# Redesigning a minibinder for an MGMT family protein

The target is an MGMT family protein from Cutibacterium.

Target sequence: MSSIIDDVLAAVEALPPRTVVSYSDLAELVGTSPRRVGTIMAGHGHEVEWWRVTNVRGTLPDHLMEEARRHWDDEGLGGGVDMLRAHAPDPQEWELNWQRLRIQA

Starting minibinder sequence: DEEDEDEENELLMELAFAIENPGRDPEARRRRREIRRRAYRIAWRWGRNPDGREDARIVRELLERLP

In silico complex, binder last:
């Protein structure tokens, strides 16, 4: 049985290329709360591609935005709510990737 | 009330950034004081309920790491 921390980090790692999600999207996949996702990302987010996880407006705190925008620009993402809409992962692909990573533990 | 979750998560990510990238100038110190105050209030609020106790503990641990 994997920990909730491992499950959340694996869900970020499972994101297909050029996709982004909100904290709420992660919480829904993993089966936890957005609050728990937020605390996990604060403590462990440096271990994963954290710029792919934003609030529902497609933004991050100001000090993180400069680095996030560089990554978003490199991937053609653009930022904001339009990014979340246009670059949402296919949910079946995301879940399949996630289950494969969880089993490998 | 549910809109507060985004603001709380943003504060927590700001806390994580400040732990990794502290500054010595007066503006950086003022920002850390404000982050500390807001995060402490969040941890206190969450800790009042059993379902928030673990998250409150994590926030307090992060606060111990803030310079």
């Amino acid at each position: 049985m994997s920990s909730i921390i491992d499950d959340v980090l694996a869900a970020v790692e499972a994101l297909p290329p050029r996709t982004v999600v909100s904290y709420s999207d992660l919480a829904e996949l993993v089966g936890t709360s957005p609050r728990r996702v937020g605390t996990i990302m604060a403590g462990h987010g440096h271990e994963v591609e954290w710029w792919r996880v934003t609030n529902v407006r497609g933004t991050l705190p100001d000090h993180l935005m400069e680095e996030a925008r560089r990554h978003w620009d490199d991937e053609g993402l653009g930022g904001g709510v339009d990014m979340l809409r246009a670059h949402a992962p296919d949910p079946q692909e995301w879940e399949l990737n996630w289950q494969r990573l969880r089993i490998q533990a | 009330d549910e809109e507060d979750e985004d603001e709380e998560n943003e504060l927590l990510m700001e806390l994580a950034f400040a732990i990794e990238n502290p500054g010595r100038d007066p503006e950086a110190r003022r920002r850390r004081r404000e982050i500390r105050r807001r995060a402490y209030r969040i941890a206190w609020r969450w800790g009042r309920n059993p379902d928030g106790r673990e998250d409150a503990r994590i926030v307090r641990e992060l606060l111990e790491r803030l310079p």

All structures and binding effects described here are predicted by computation, and none has been measured in a laboratory.

## The contacts around target Thr39

The first variant, p.Trp46Glu in the binder's second helix, ranks lower than the starting design. The tryptophan lies against target Arg35 and Thr39, and with glutamate there the binder has no reliable predicted placement. An acid might seem a natural partner for arginine, but the broad aromatic face probably offers packing that a small charged group cannot. The starting design remains the running best.

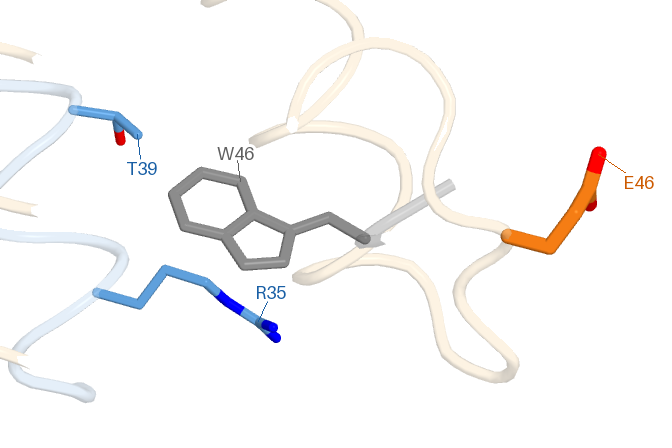
Binder p.Trp46Glu is laid onto the earlier design's pose near target Arg35 and Thr39, with the old side chain gray, the new one orange and target residues blue. In every panel, a dashed line is a polar contact in that particular model; the text follows the consensus of the predictions, so the two can differ.

In the first helix, p.Glu5Arg together with p.Leu12Phe comes out behind in the prediction. Binder Glu5 originally touches target Pro34, while binder Leu12 rests on target Thr39. The variant's position is too uncertain to read new contacts from, so the charge reversal, the bulkier ring or both could be responsible.

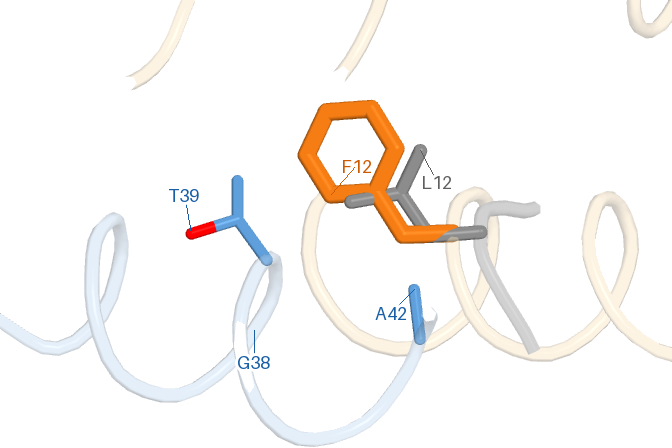
Binder p.Leu12Phe is shown with target Gly38, Thr39 and Ala42.

Combining p.Leu12Gln and p.Met13Phe also underperforms in silico. Binder Met13 normally sits among target Met41, Ala42, Pro61 and Leu64, a nonpolar patch that a flexible side chain can adapt to. A rigid ring may fit it poorly, and glutamine makes the neighboring binder position polar. With no dependable model of the complex, neither explanation can be singled out.

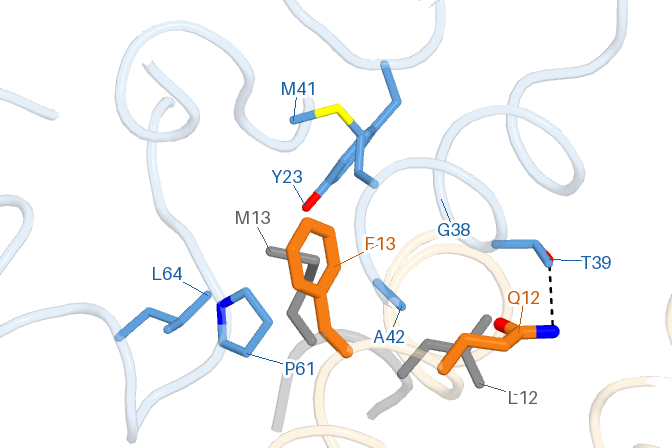
Binder p.Met13Phe and p.Leu12Gln appear with target residues including Thr39, Met41, Ala42, Pro61 and Leu64.

In the third helix, p.Asp55Gln is predicted to be neutral and is not kept. The aspartate forms salt bridges with target Arg35 and Arg36 and a hydrogen bond to target Thr39. Glutamine retains that hydrogen bond and still leans on both arginines, but the salt bridges go, as do the salt bridge and backbone hydrogen bond between binder Asp51 and target Arg35. These charge pairs apparently add little, perhaps because water competes well for charged groups on a protein surface.

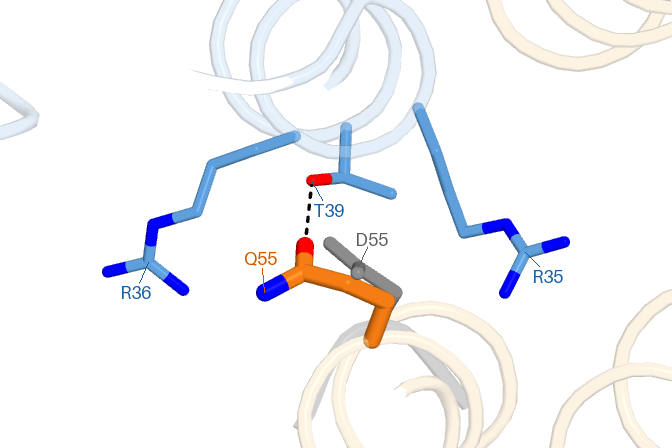
Binder p.Asp55Gln is drawn beside target Arg35, Arg36 and Thr39.

On its own, p.Leu12Lys scores below the running best. Leucine supplies a nonpolar contact with target Thr39, whereas the lysine variant cannot be placed on the target with any certainty. A plausible reason is that a charged group pays to shed water here and gains too little in return.

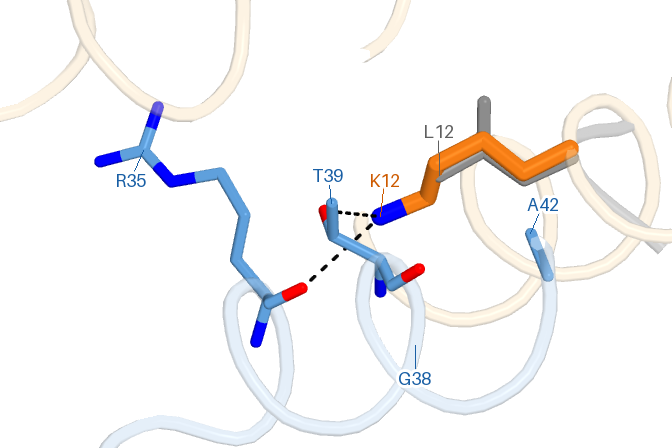
Binder p.Leu12Lys is shown with target Arg35, Gly38, Thr39 and Ala42.

## The patch at target His63 and Leu64

The pair p.Ala16Pro and p.Phe17Glu is predicted to be deleterious. In the running best, binder Ala16 meets target Ala42, and binder Phe17 covers target His63 and Leu64. The variant yields no trustworthy arrangement, and both replacements are suspects: proline lacks the backbone amide hydrogen that a helix relies on, and glutamate sets a charge where a ring met a leucine.

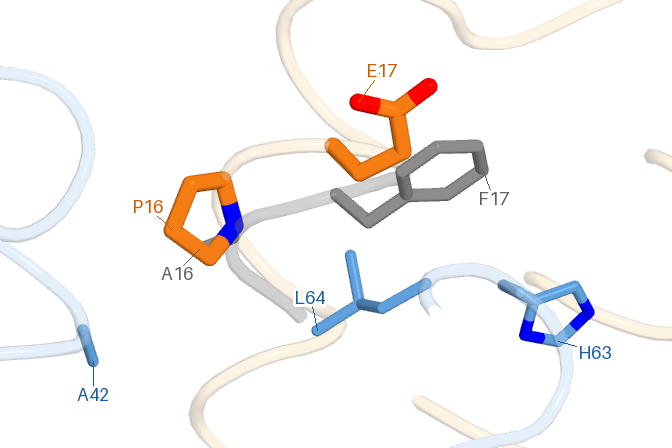
Binder p.Phe17Glu and p.Ala16Pro appear beside target Ala42, His63 and Leu64.

The single replacement p.Phe17Gln ranks lower too, and again leaves the binding geometry unresolved. This time there is no proline or new charge to blame. The likely cost is the loss of the phenyl ring against target His63 and Leu64, for which a polar amide is a poor substitute.

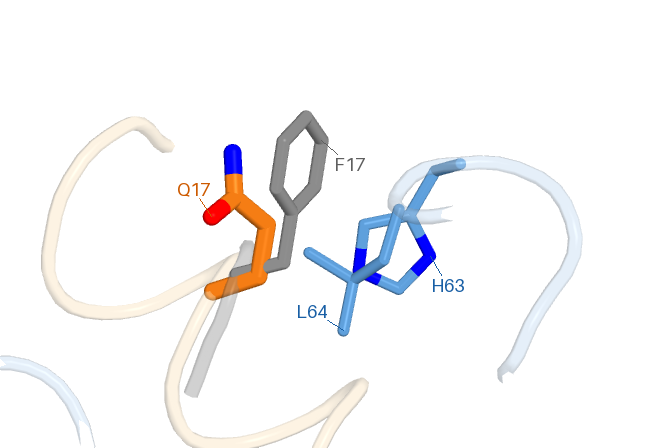
Binder p.Phe17Gln is drawn with target His63 and Leu64.

A variant carrying p.Phe17His and p.Asp55Asn comes out behind as well, so the starting design is still the running best. Histidine offers the target's His63 and Leu64 a smaller, more polar ring, while asparagine removes the charge facing its Arg35 and Arg36. No convincing complex emerges. Since glutamine is tolerated at binder position 55 but not at 17, suspicion falls mainly on the histidine, though this pair cannot prove it.

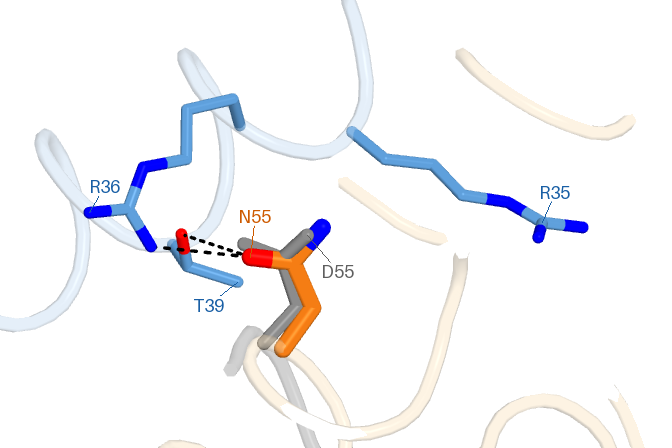
Binder p.Asp55Asn is shown near target Arg35, Arg36 and Thr39.

## Target Tyr23 and the loop around Val53

With p.Asn9Tyr, the design scores far above the running best. The asparagine touches target Tyr23 and Gly38 and hydrogen bonds to the backbone of target Pro34. Tyrosine keeps the Tyr23 and Gly38 contacts, extends to target Met41, Val53, Thr54 and Asn55, and bonds to the backbone of Val53 instead. Nearby, binder Glu5 and Asp6 gain backbone hydrogen bonds with target Tyr23, and Glu5 also settles against that residue.

Tyrosine seems to suit this site because its ring fills space that asparagine leaves open, while its hydroxyl can pair with the loop's backbone. This variant becomes the running best.

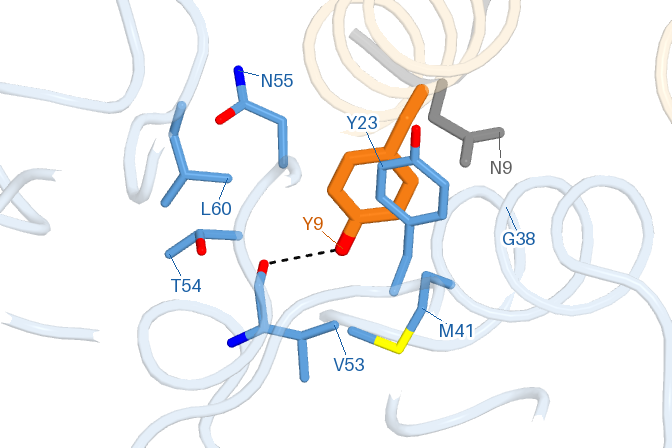
Binder p.Asn9Tyr is shown among target Tyr23, Gly38, Met41, Val53, Thr54, Asn55 and Leu60.

Adding p.Glu10Ala and p.Leu12Met gives a variant that outperforms the new running best in silico. Binder Glu10 has a hydrogen bond to target Asn55, a salt bridge with target Arg57 and contact with target Pro61, whereas alanine only grazes the proline. Methionine at binder position 12 covers target Gly38, Thr39 and Ala42, just as leucine does in the running best.

The neighbors shift too. Binder Met13 leaves target Met41 and gains target Trp50 and Leu60, binder Tyr9 loses touch with target Asn55, and binder Asp6 loses a hydrogen bond to the backbone of target Val56. Better nonpolar packing may outweigh the lost polar bonds, but neither replacement can take the credit alone. Both are carried forward, with Tyr9, in the running best.

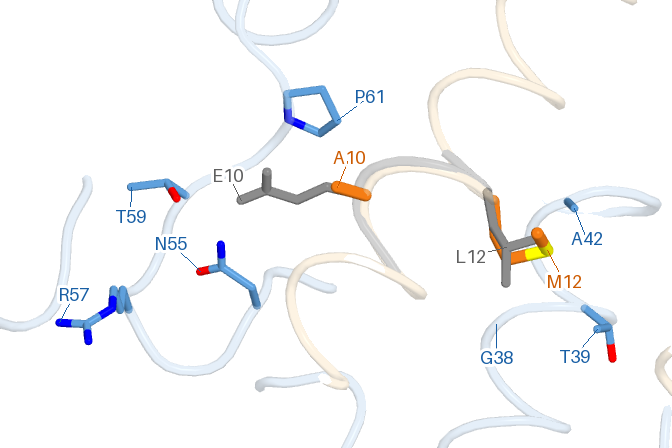
Binder p.Leu12Met and p.Glu10Ala appear with target residues including Gly38, Thr39, Ala42, Asn55, Arg57 and Pro61.

## The binder's third helix and the loop before it

Together, p.Asn49Asp and p.Leu62Phe rank far lower than the running best. Binder Asn49, in a loop, has no stable partner on the target, and aspartate gains a salt bridge with target Arg35. Binder Leu62 lies over target Ala42 and Gly43, but phenylalanine keeps only the Ala42 contact.

Across the interface, binder Glu5 loses its contacts with target Tyr23 and Pro34, while binder Asp6 picks up target Val56 and binder Tyr9 picks up target Pro34 and Arg35. Such distant changes suggest that the binder shifts as a whole. Whichever replacement causes the drop, the new salt bridge does not make up for it.

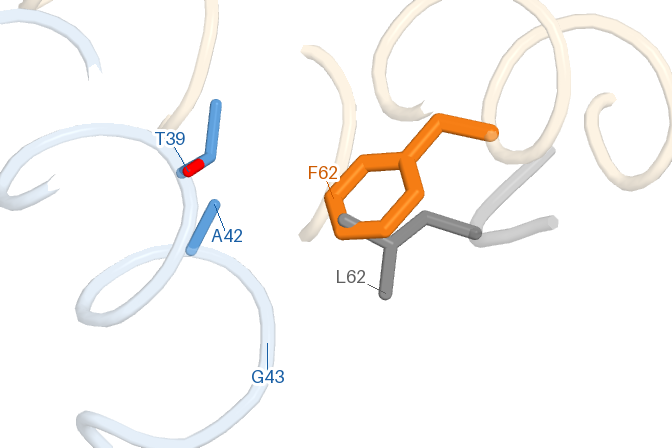
Binder p.Leu62Phe is drawn beside target Thr39, Ala42 and Gly43.

Shortening a side chain with p.Ile58Ala leaves the ranking about level, and the running best stands. Alanine still reaches target Thr39, as isoleucine does, although binder Asp55 loses both its hydrogen bond and its packing with that threonine. The bulk of isoleucine appears dispensable here.

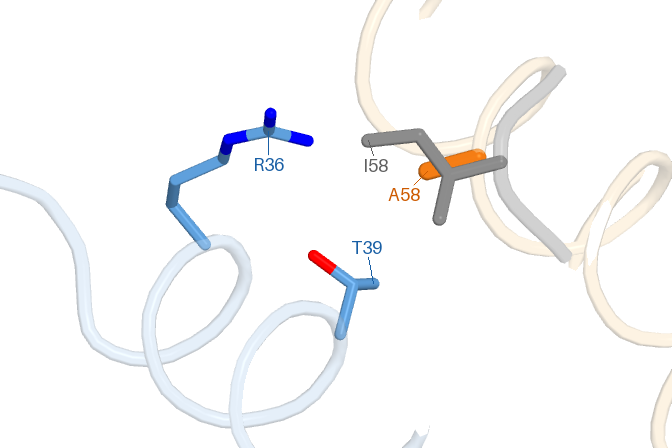
Binder p.Ile58Ala is shown with target Arg36 and Thr39.

The replacement p.Asp51Glu is predicted to be neutral and is not retained. In the running best, binder Asp51 only brushes target Arg35, and the longer glutamate does no more. Keeping the same charge at so marginal a contact would be expected to change little.

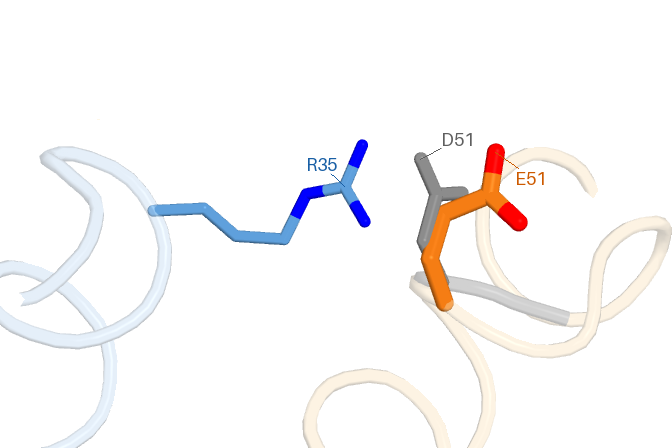
Binder p.Asp51Glu appears next to target Arg35.

## Along the binder's first helix

The variant with p.Asp6Arg and p.Leu62His comes out far behind in the prediction. Binder Asp6 makes backbone and side-chain hydrogen bonds with target Tyr23 and rests against both it and target Asn55. Arginine brings more length and the opposite charge, not far from target Arg57, while histidine puts a polar ring where leucine meets target Ala42 and Gly43. The new contacts cannot be modelled reliably. Both variants that put a ring at binder position 62 fall steeply, which hints that leucine matters, but each includes another replacement.

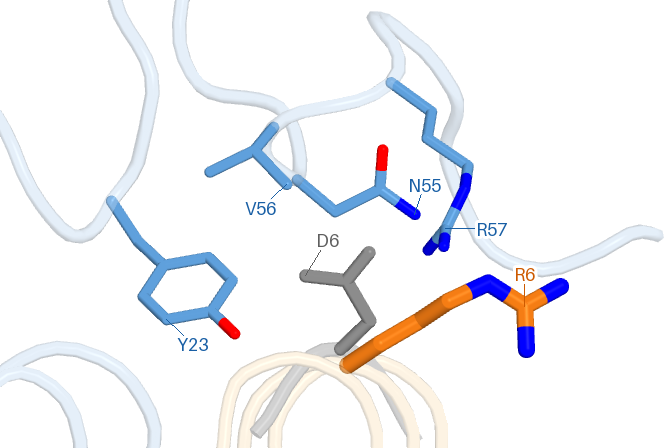
Binder p.Asp6Arg is shown with target Tyr23, Asn55, Val56 and Arg57.

Pairing p.Asp6Ala with p.Arg45Lys scores about the same as the running best, and neither is kept. Alanine preserves the backbone hydrogen bond with target Tyr23 but gives up the aspartate's other contacts. Binder position 45 makes no lasting contact with either side chain. Meanwhile, binder Glu3 gains a salt bridge with target Arg57, and binder Glu5 loses its backbone hydrogen bond with target Tyr23. The aspartate side chain therefore seems unnecessary, although the new salt bridge may mask a cost.

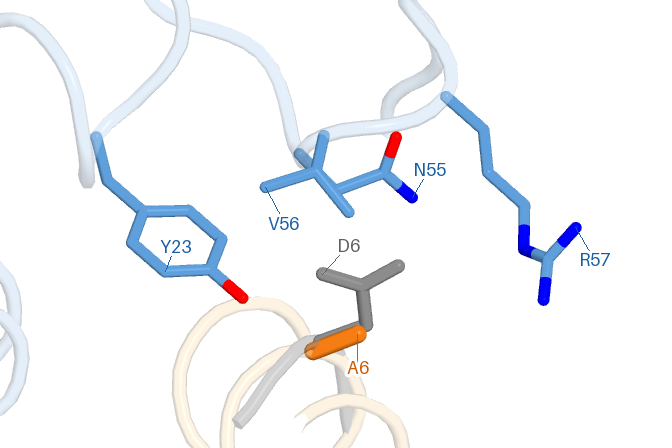
Binder p.Asp6Ala is drawn near target Tyr23, Asn55, Val56 and Arg57.

The combination of p.Met12Arg and p.Glu54Asp is predicted to be strongly deleterious. Binder Met12 spans target Gly38, Thr39 and Ala42, and binder Glu54, on the third helix, touches target Arg36. The variant has no well-defined position on the target. Arginine facing these small, uncharged residues echoes the earlier lysine result, though shortening the acid at binder position 54 may contribute too.

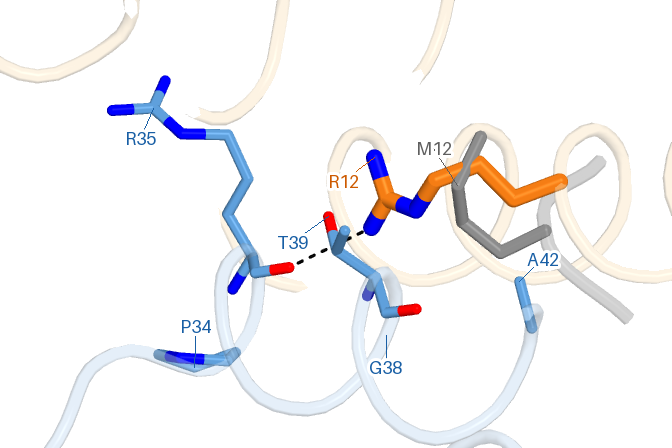
Binder p.Met12Arg appears with target Pro34, Arg35, Gly38, Thr39 and Ala42.

## The interface as a whole

The best design overall carries p.Asn9Tyr, p.Glu10Ala and p.Leu12Met. It ranks far higher than the starting design, and its interface is predicted with confidence.

Final minibinder sequence: DEEDEDEEYALMMELAFAIENPGRDPEARRRRREIRRRAYRIAWRWGRNPDGREDARIVRELLERLP

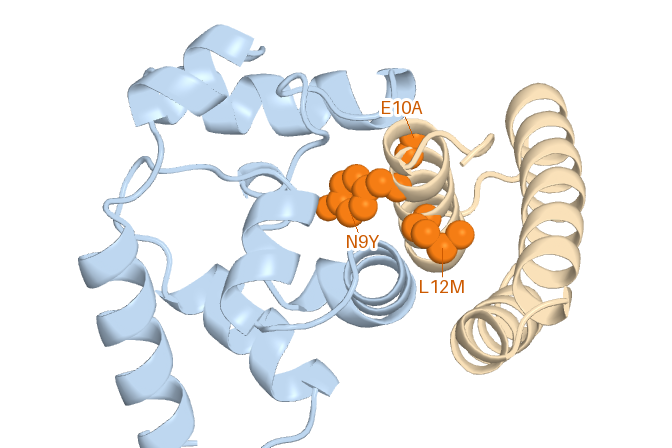
The final complex shows the target in pale blue and the binder in pale orange, with the side chains from p.Asn9Tyr, p.Glu10Ala and p.Leu12Met as orange spheres.

The predictions favor a binder whose first helix presents an aromatic and nonpolar face. The clearest preference is for tyrosine at binder position 9, packed against target Tyr23 and Met41 and hydrogen bonded to the backbone of target Val53. Binder position 12 suits an uncharged, nonaromatic, hydrophobic side chain over target Gly38, Thr39 and Ala42, with methionine doing best in the company of binder Ala10. Binder Met13 meets target Trp50, Leu60, Pro61 and Leu64, though it is never varied alone. Binder Phe17, against target His63 and Leu64, and binder Trp46 on the second helix, against target Arg35 and Thr39, are both favored over the polar substitutes tried.

There is more freedom at binder positions 6, 45, 51, 55 and 58, each of which accepts a replacement with little predicted effect, and individual salt bridges are a poor guide to rank. The predictions argue against a positive charge at binder position 12 and against trading the rings at 17 and 46 for polar side chains. More tentatively, since the evidence comes from paired replacements, they also disfavor arginine at binder positions 5 and 6, phenylalanine at 12 or 13, proline at 16 and a ring in place of Leu62.